Side-chain substitutions in a nanobody against a Campylobacter transferase

The surface covered by this nanobody was a patch of strands and loops on a hexapeptide repeat-containing transferase from Campylobacter upsaliensis. It presented a tryptophan and several aliphatic side chains, together with polar and charged groups.

The target sequence, possibly one domain of the protein, was: MNSSCTFMDRGGITIGDDVFIAPKVCLTTINHDFNPYNRKATFTKLIVIKDRVWIGINATICPGVTIGENSIIATGSVVTKDVPPNVIVGGNPAKILKRL

The starting nanobody was: QVQLQESGGGLEQPGGSLRLSCATSGVIRGIVSIGWYRQAPGKQRELVATFLIGGYRRYADFVEGRFTISRDNAKNTVYLQMNGLRPEDTAVYYCHAIRFDWDSGEVTDYWGQGTQVTVSS

Predicted starting complex, target first:
Amino acid sequence: MNSSCTFMDRGGITIGDDVFIAPKVCLTTINHDFNPYNRKATFTKLIVIKDRVWIGINATICPGVTIGENSIIATGSVVTKDVPPNVIVGGNPAKILKRL
Amino acid sequence: QVQLQESGGGLEQPGGSLRLSCATSGVIRGIVSIGWYRQAPGKQRELVATFLIGGYRRYADFVEGRFTISRDNAKNTVYLQMNGLRPEDTAVYYCHAIRFDWDSGEVTDYWGQGTQVTVSS
């Protein structure tokens, strides 16, 4: 795992075997209540990264996302939903670009 | 560009074996998947087996352990060893690669010309 990655992991992060995480990747398990009178309240959701996932530079993985095995997260992507196994996703929000 | 050249197809009896070869050339940096698809008459192309990043081998369920994908990196060649052949394996077999350009995000498929495999019924 690269030293420039940002982990906001109060909700937990599970990482499988042979995962590559490029620099500047943000894994966040935390969000705040949108209510202005309760913004200090936080919500946490587990991020799960399955085996042999490759996460490109400067990608963001949002709370509660599971990334299926062998999948590739393209550089600069914002992953807001689960990623099935064996795909390449990219963009903001990330969409499937190719099935492997 | 990536160029793929298949060989090794032919006619075989049920229960027989064939070994397909796919020679690769051109720009091989960024290949994230390389392997085999097949297309029977009137059907869509379907995955048979592929190597993914890190050398992980992925097989379609219908392979049922009968086929083995392998490679010789010194020769830039990927093989499909096909054992226990059945009439339903009759198809054109295509070598296929996916190249991912990390700089641009471009994803490109490359296909060989195909090699015919025929299993008598």

Numbering runs sequentially along each chain and follows no antibody scheme. All structures and binding effects described here were computed, not measured. Each candidate was made from, and compared with, the best design so far, called the parent sequence.

The first candidate combined I53M and Y56I in the binder's CDR2 loop. I53 had rested against target W54 and I72, and Y56 against target R52 and N70. The pair was less likely to bind, by the model. No reliable binding arrangement emerged, and neither substitution could be blamed separately.

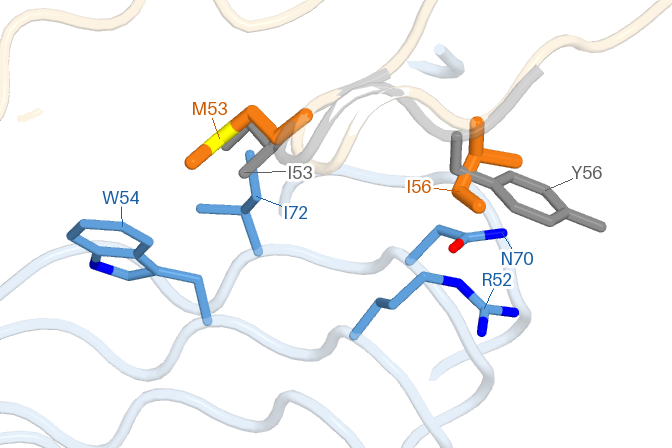
I53M and Y56I, with old side chains gray, new ones orange, and target R52, W54, N70 and I72 blue. Here and below, any dashes link polar atoms that lie close in one sampled model; the text follows the consensus of the predictions, so the two can differ.

R58L replaced a CDR2 arginine that lay against target N86 and hydrogen-bonded to the backbone of target L100. Predicted binding was reduced. The nanobody could not be placed with confidence, perhaps because a leucine side chain cannot donate that hydrogen bond.

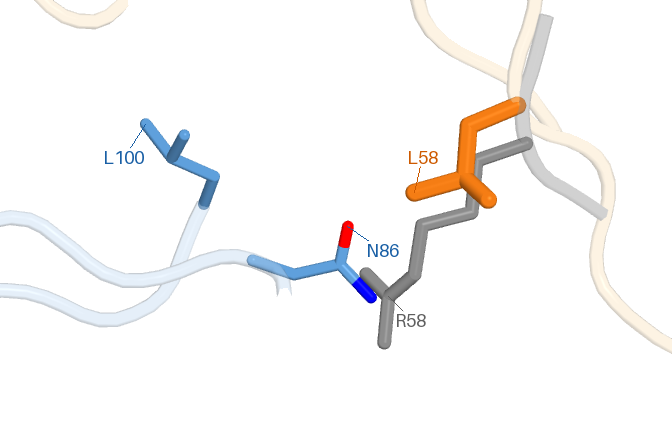
R58L with target N86 and L100.

R58V exchanged the same arginine for a short, branched residue. This candidate was also a poorer predicted binder. Its position on the target was uncertain, and valine presumably lacked both the reach and the polar tip to engage the target backbone.

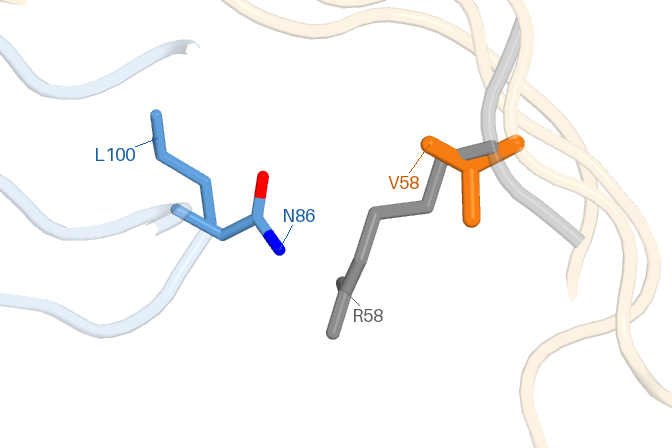
R58V with target N86 and L100.

I53L, alone, altered the isoleucine that touched target W54 and I72. Predicted binding improved, and this became the parent sequence. Leucine kept both partners, while neighboring binder L52 gained contact with target L100. Moving the branch one carbon away from the backbone may have let CDR2 settle more comfortably on the hydrophobic surface.

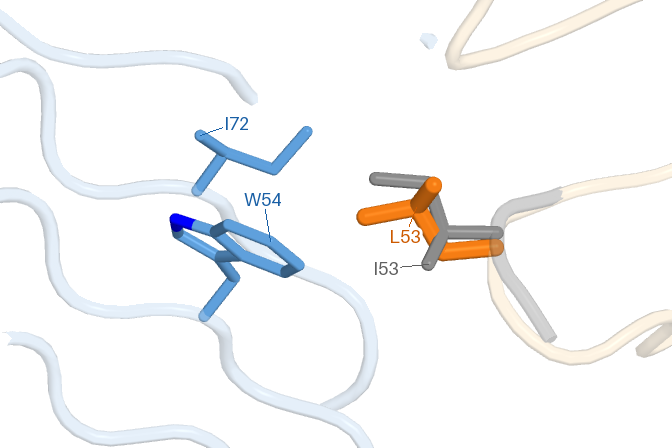
I53L with target W54 and I72.

Next came G54F in CDR2 with D103E in CDR3, at positions that had no persistent target contact. The candidate was superior by the score, and both substitutions were kept. Binder F54 lay against target D18, R52 and W54, whereas E103 remained unengaged. The surface buried by the new ring was a plausible cause, although it was not tested alone.

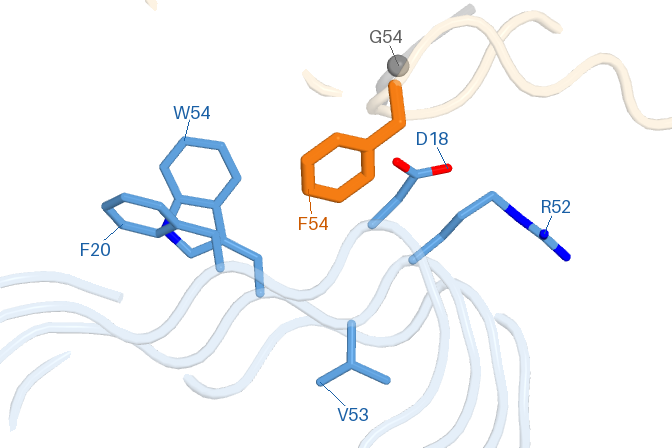
G54F with target D18, F20, R52, V53 and W54.

Y56I was then made by itself, replacing the tyrosine that spanned target R52 and N70. The result was expected to be a much weaker binder. Isoleucine reached only target R52. The lost contact may have mattered, or a side chain branched close to the backbone may have fitted poorly here.

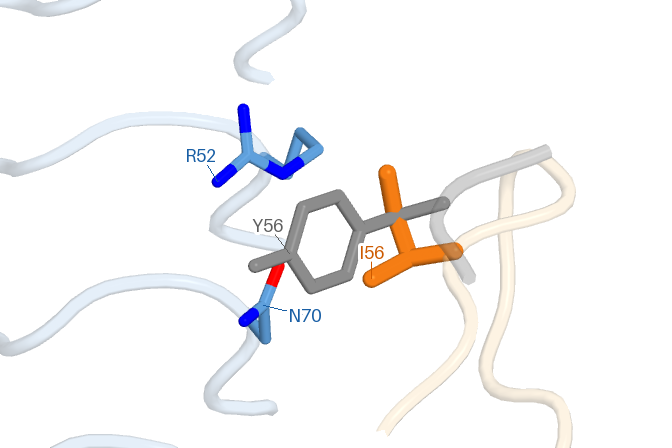
Y56I with target R52 and N70.

R58D reversed the charge of the residue that met target N86 and the L100 backbone. It was inferior by the score. Aspartate only grazed N86 and made no bond to L100, and a backbone hydrogen bond between binder W102 and target T75 also disappeared. A short carboxylate probably could not stand in for a long hydrogen-bond donor.

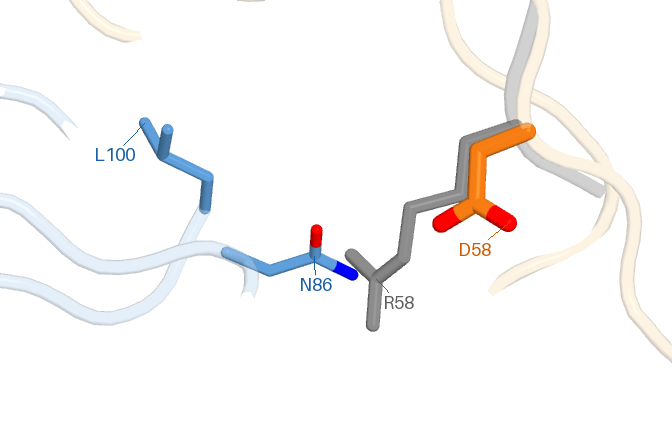
R58D with target N86 and L100.

In CDR3, W102M replaced a tryptophan that contacted target W54 and I72 and had that backbone bond to T75. By the model, the candidate was more likely to bind, and it became the parent sequence. Methionine touched target W54, G56, A74 and T75, although the hydrogen bond was absent and binder V107 lost target I88. A flexible hydrophobic chain may have followed these loops better than a rigid indole.

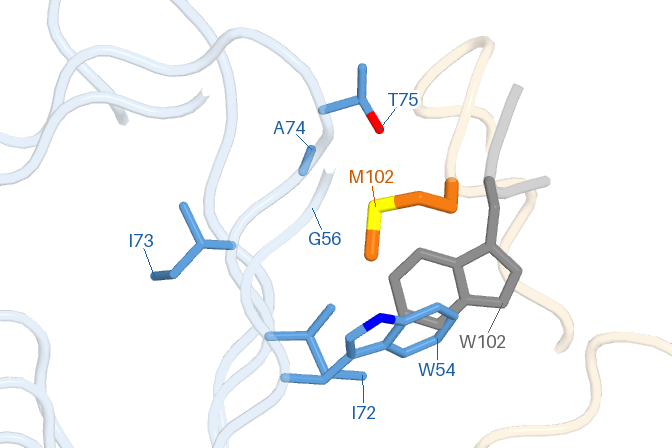
W102M with target W54, G56, I72, I73, A74 and T75.

R58K put lysine in place of the arginine beside target N86 and L100. Predicted binding was essentially unchanged, and the parent sequence stood. Lysine gave up the N86 contact but preserved the hydrogen bond to the L100 backbone. Set beside leucine, valine and aspartate, it suggested that a long, positively charged donor was the useful feature.

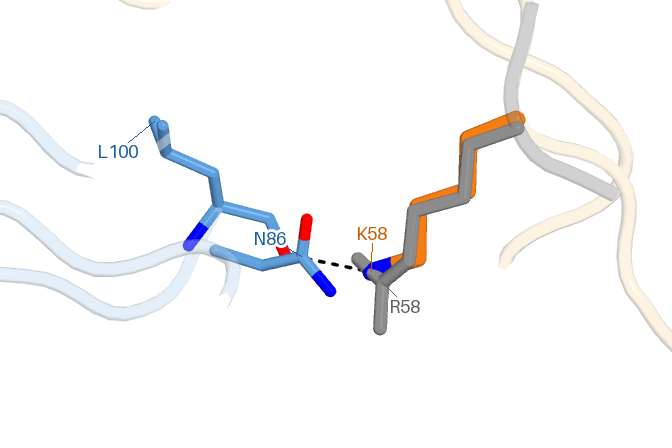
R58K with target N86 and L100.

The following candidate paired R58K with S33A, at a CDR1 serine that only brushed target L100. It was about level with the parent sequence by the score and was not retained. Alanine brushed L100 too, and lysine again bonded to its backbone, so the serine hydroxyl appeared to contribute little.

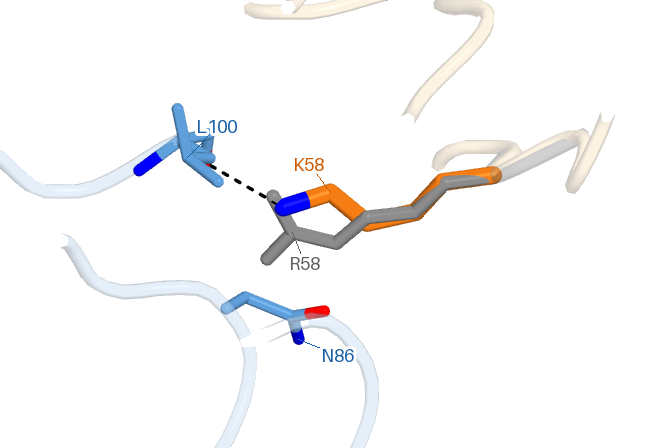
R58K, from the pairing with S33A, with target N86 and L100.

F54G and M102F were introduced together. Binder F54 had covered target D18 and R52, and M102 had met target W54, G56, A74 and T75. This was a poorer predicted binder. Glycine made no lasting contact, while F102 leaned only on W54 and formed a backbone hydrogen bond to T75. Reduced packing at either position could have been responsible.

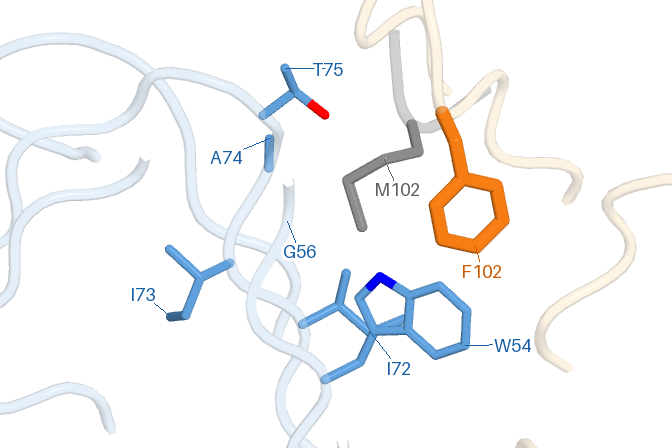
M102F with target W54, G56, I72, I73, A74 and T75.

T108D added a negative charge at a CDR3 position with no regular target partner. The model found binding about equally likely, and threonine stayed. Aspartate also found no partner, which probably explained the tolerance. Binder M102 gained a backbone hydrogen bond to target T75 without evident benefit.

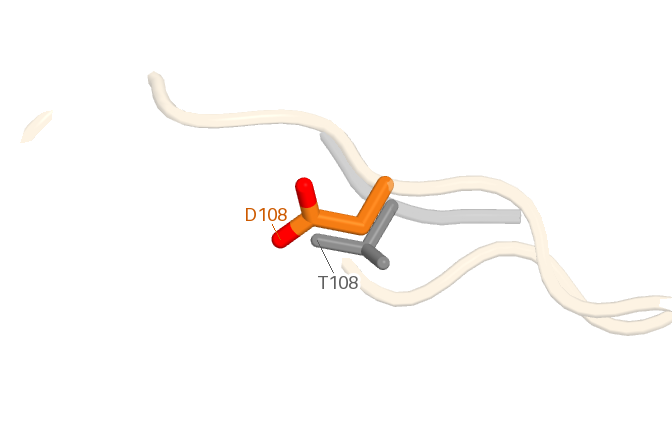
T108D, with no target residue near enough to draw.

Y56A removed the ring that lay against target R52 and N70. Predicted binding stayed about the same, and the parent sequence was kept. Alanine scarcely reached either residue, and binder L53 lost contact with target I72. The ring thus seemed dispensable, making awkward shape the likelier explanation for Y56I, although that candidate had an earlier parent sequence.

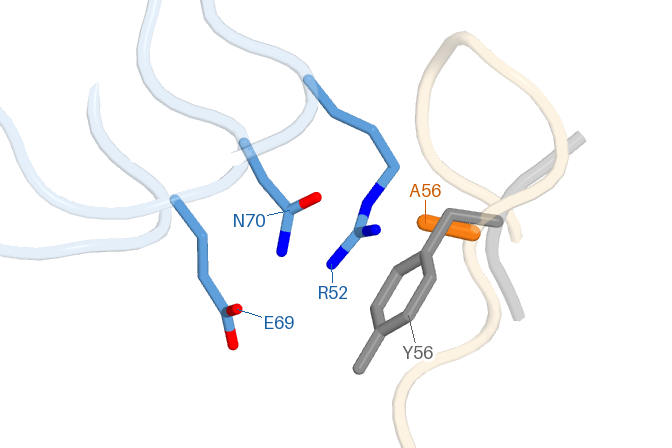
Y56A with target R52, E69 and N70.

L52R in CDR2 was combined with V107P in CDR3. The leucine had touched target N70, and the valine target K98. The candidate was far inferior by the score. Yet the new arginine hydrogen-bonded to target N86 and met L100, proline contacted target I88, L97 and K98, and binder F54 reached target F20. These contacts did not explain the result, though burying a charge or constraining the backbone might have carried a cost.

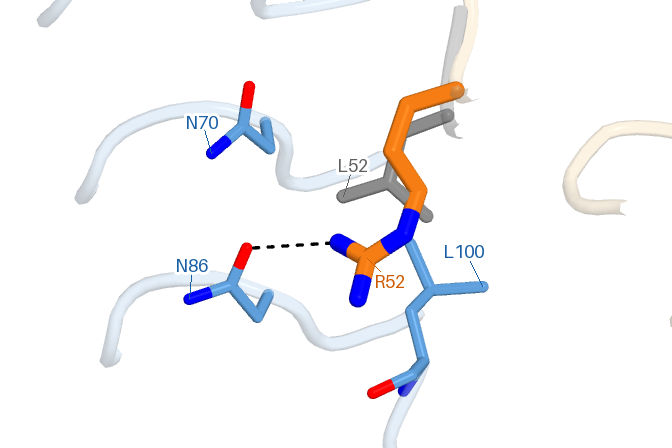
L52R with target N70, N86 and L100.

I98K changed the CDR3 isoleucine that sat against target K98 and L100. Predicted binding was greatly reduced. The binder's new lysine kept contact with L100 but not with the target's lysine. Placing like charges together, where a hydrophobic side chain had been, was the likely penalty.

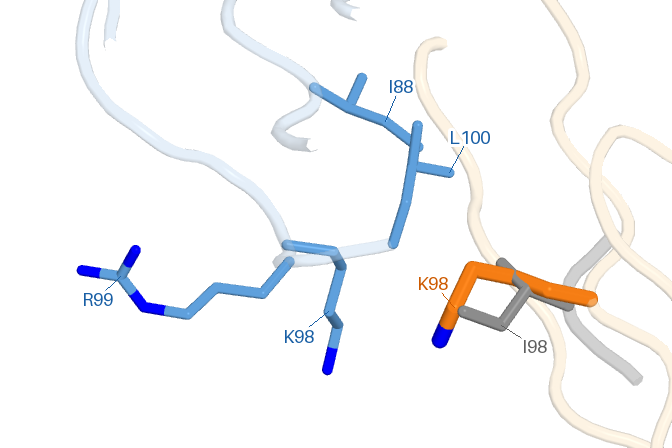
I98K with target I88, K98, R99 and L100.

L52T placed a smaller, polar residue where leucine had contacted target N70. This candidate was much less likely to bind, by the model. Threonine hardly reached N70, and a new contact between binder F54 and target F20 did not compensate. The position appeared to need leucine's length and nonpolar bulk.

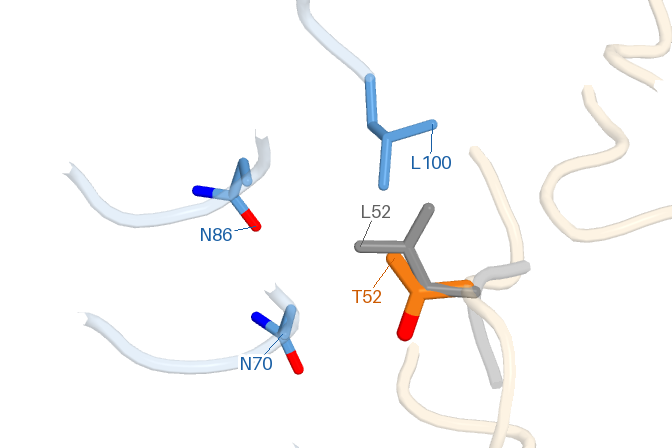
L52T with target N70, N86 and L100.

R99K exchanged one basic residue for another at a CDR3 position that did not consistently touch the target. The candidate was a comparable predicted binder and was not carried forward. Lysine likewise stayed out of contact, so the interface presumably changed little.

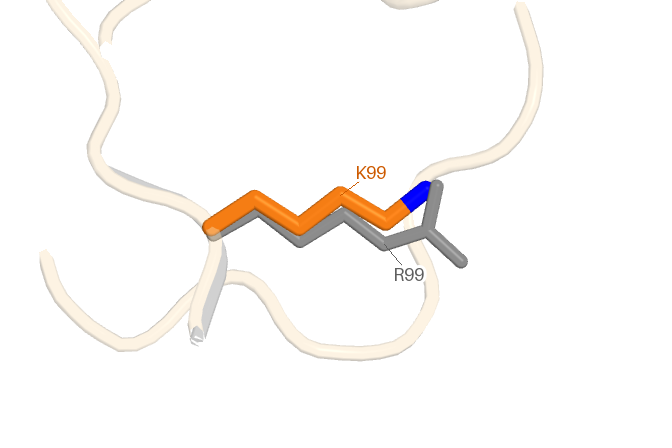
R99K, with no target residue near enough to draw.

R58Y was tried with D109Q in CDR3. The arginine had engaged target N86 and the L100 backbone, and the aspartate had formed a salt bridge with target K98. The expected result was a far weaker binder. No dependable complex was obtained. Removing both charged groups may have cost two polar anchors, but their shares could not be separated.

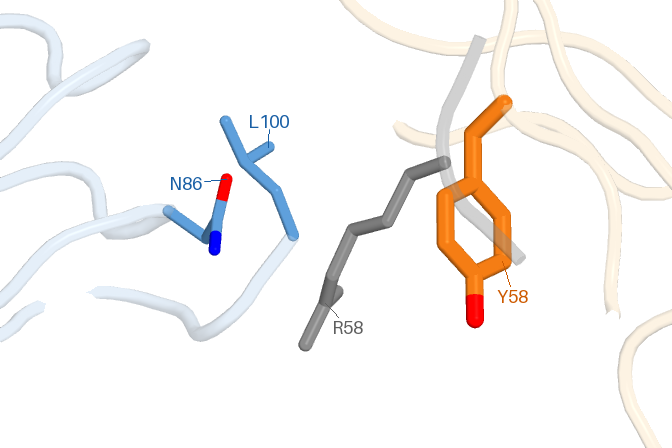
R58Y with target N86 and L100.

F100V and G105H both altered CDR3. Binder F100 had lain on target I72, A74 and I88, while G105 had just skimmed target L97. The candidate was a better predicted binder, and both substitutions were adopted. Valine retained only I88, whereas histidine met target A74, G90 and L97 and hydrogen-bonded to the T75 backbone.

Nearby, binder M102 traded its packing against target G56 and T75 for contact with I72 and a bond between its own backbone and that of T75. Binder V107 regained target I88. Shrinking one side chain while enlarging another may have reseated the loop, but neither substitution could be credited alone.

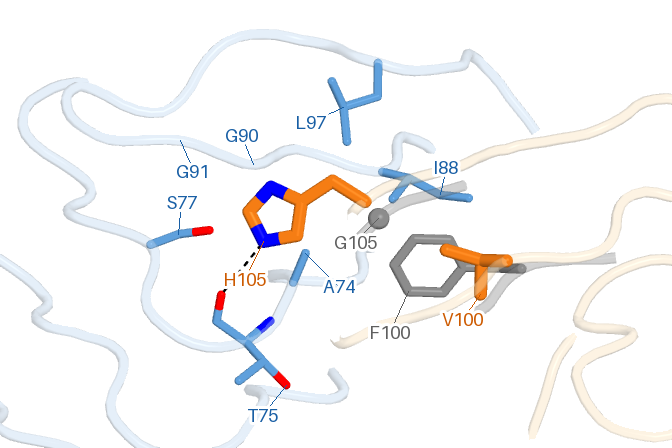
G105H and F100V with target A74, T75, S77, I88, G90, G91 and L97.

This last candidate was the best overall, carrying I53L, G54F, F100V, W102M, D103E and G105H. It was a far better predicted binder than the starting nanobody, and its interface, in which binder E103 now touched target T75, was modelled with confidence.

Its sequence was: QVQLQESGGGLEQPGGSLRLSCATSGVIRGIVSIGWYRQAPGKQRELVATFLLFGYRRYADFVEGRFTISRDNAKNTVYLQMNGLRPEDTAVYYCHAIRVDMESHEVTDYWGQGTQVTVSS

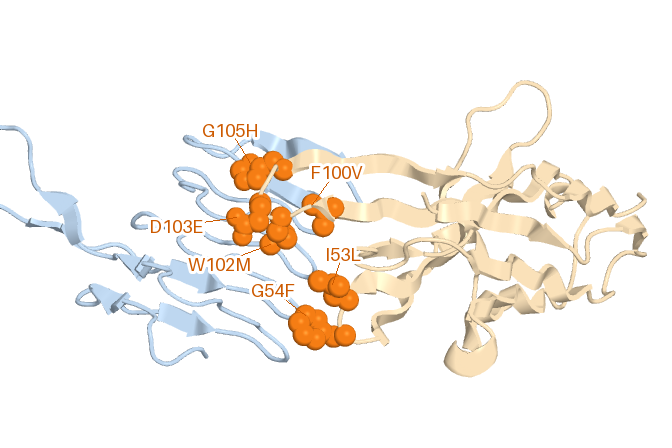
The final complex, with the target pale blue, the binder pale orange, and side chains that differ from the start as orange spheres.

Taken together, the predictions favored nonpolar side chains of suitable shape over target W54, I72, A74 and I88. Binder V32, L53, V100, M102 and V107 covered this area, with leucine preferred to isoleucine at 53 and methionine to tryptophan at 102. They also favored hydrophobic L52 beside target N70 and I98 beside target K98 and L100. Binder F54 and H105 extended the interface from former glycine positions, though each was supported only as part of a pair.

The favored polar contacts were an arginine or lysine at binder position 58, bonded to the backbone of target L100, and, less certainly, binder D109 paired with target K98. The changes tried at binder positions 33, 99 and 108 mattered little, as did alanine at 56. The predictions argued against isoleucine at 56, aliphatic or acidic residues at 58, a small polar residue at 52, and a positive charge at 98 facing the target's own lysine.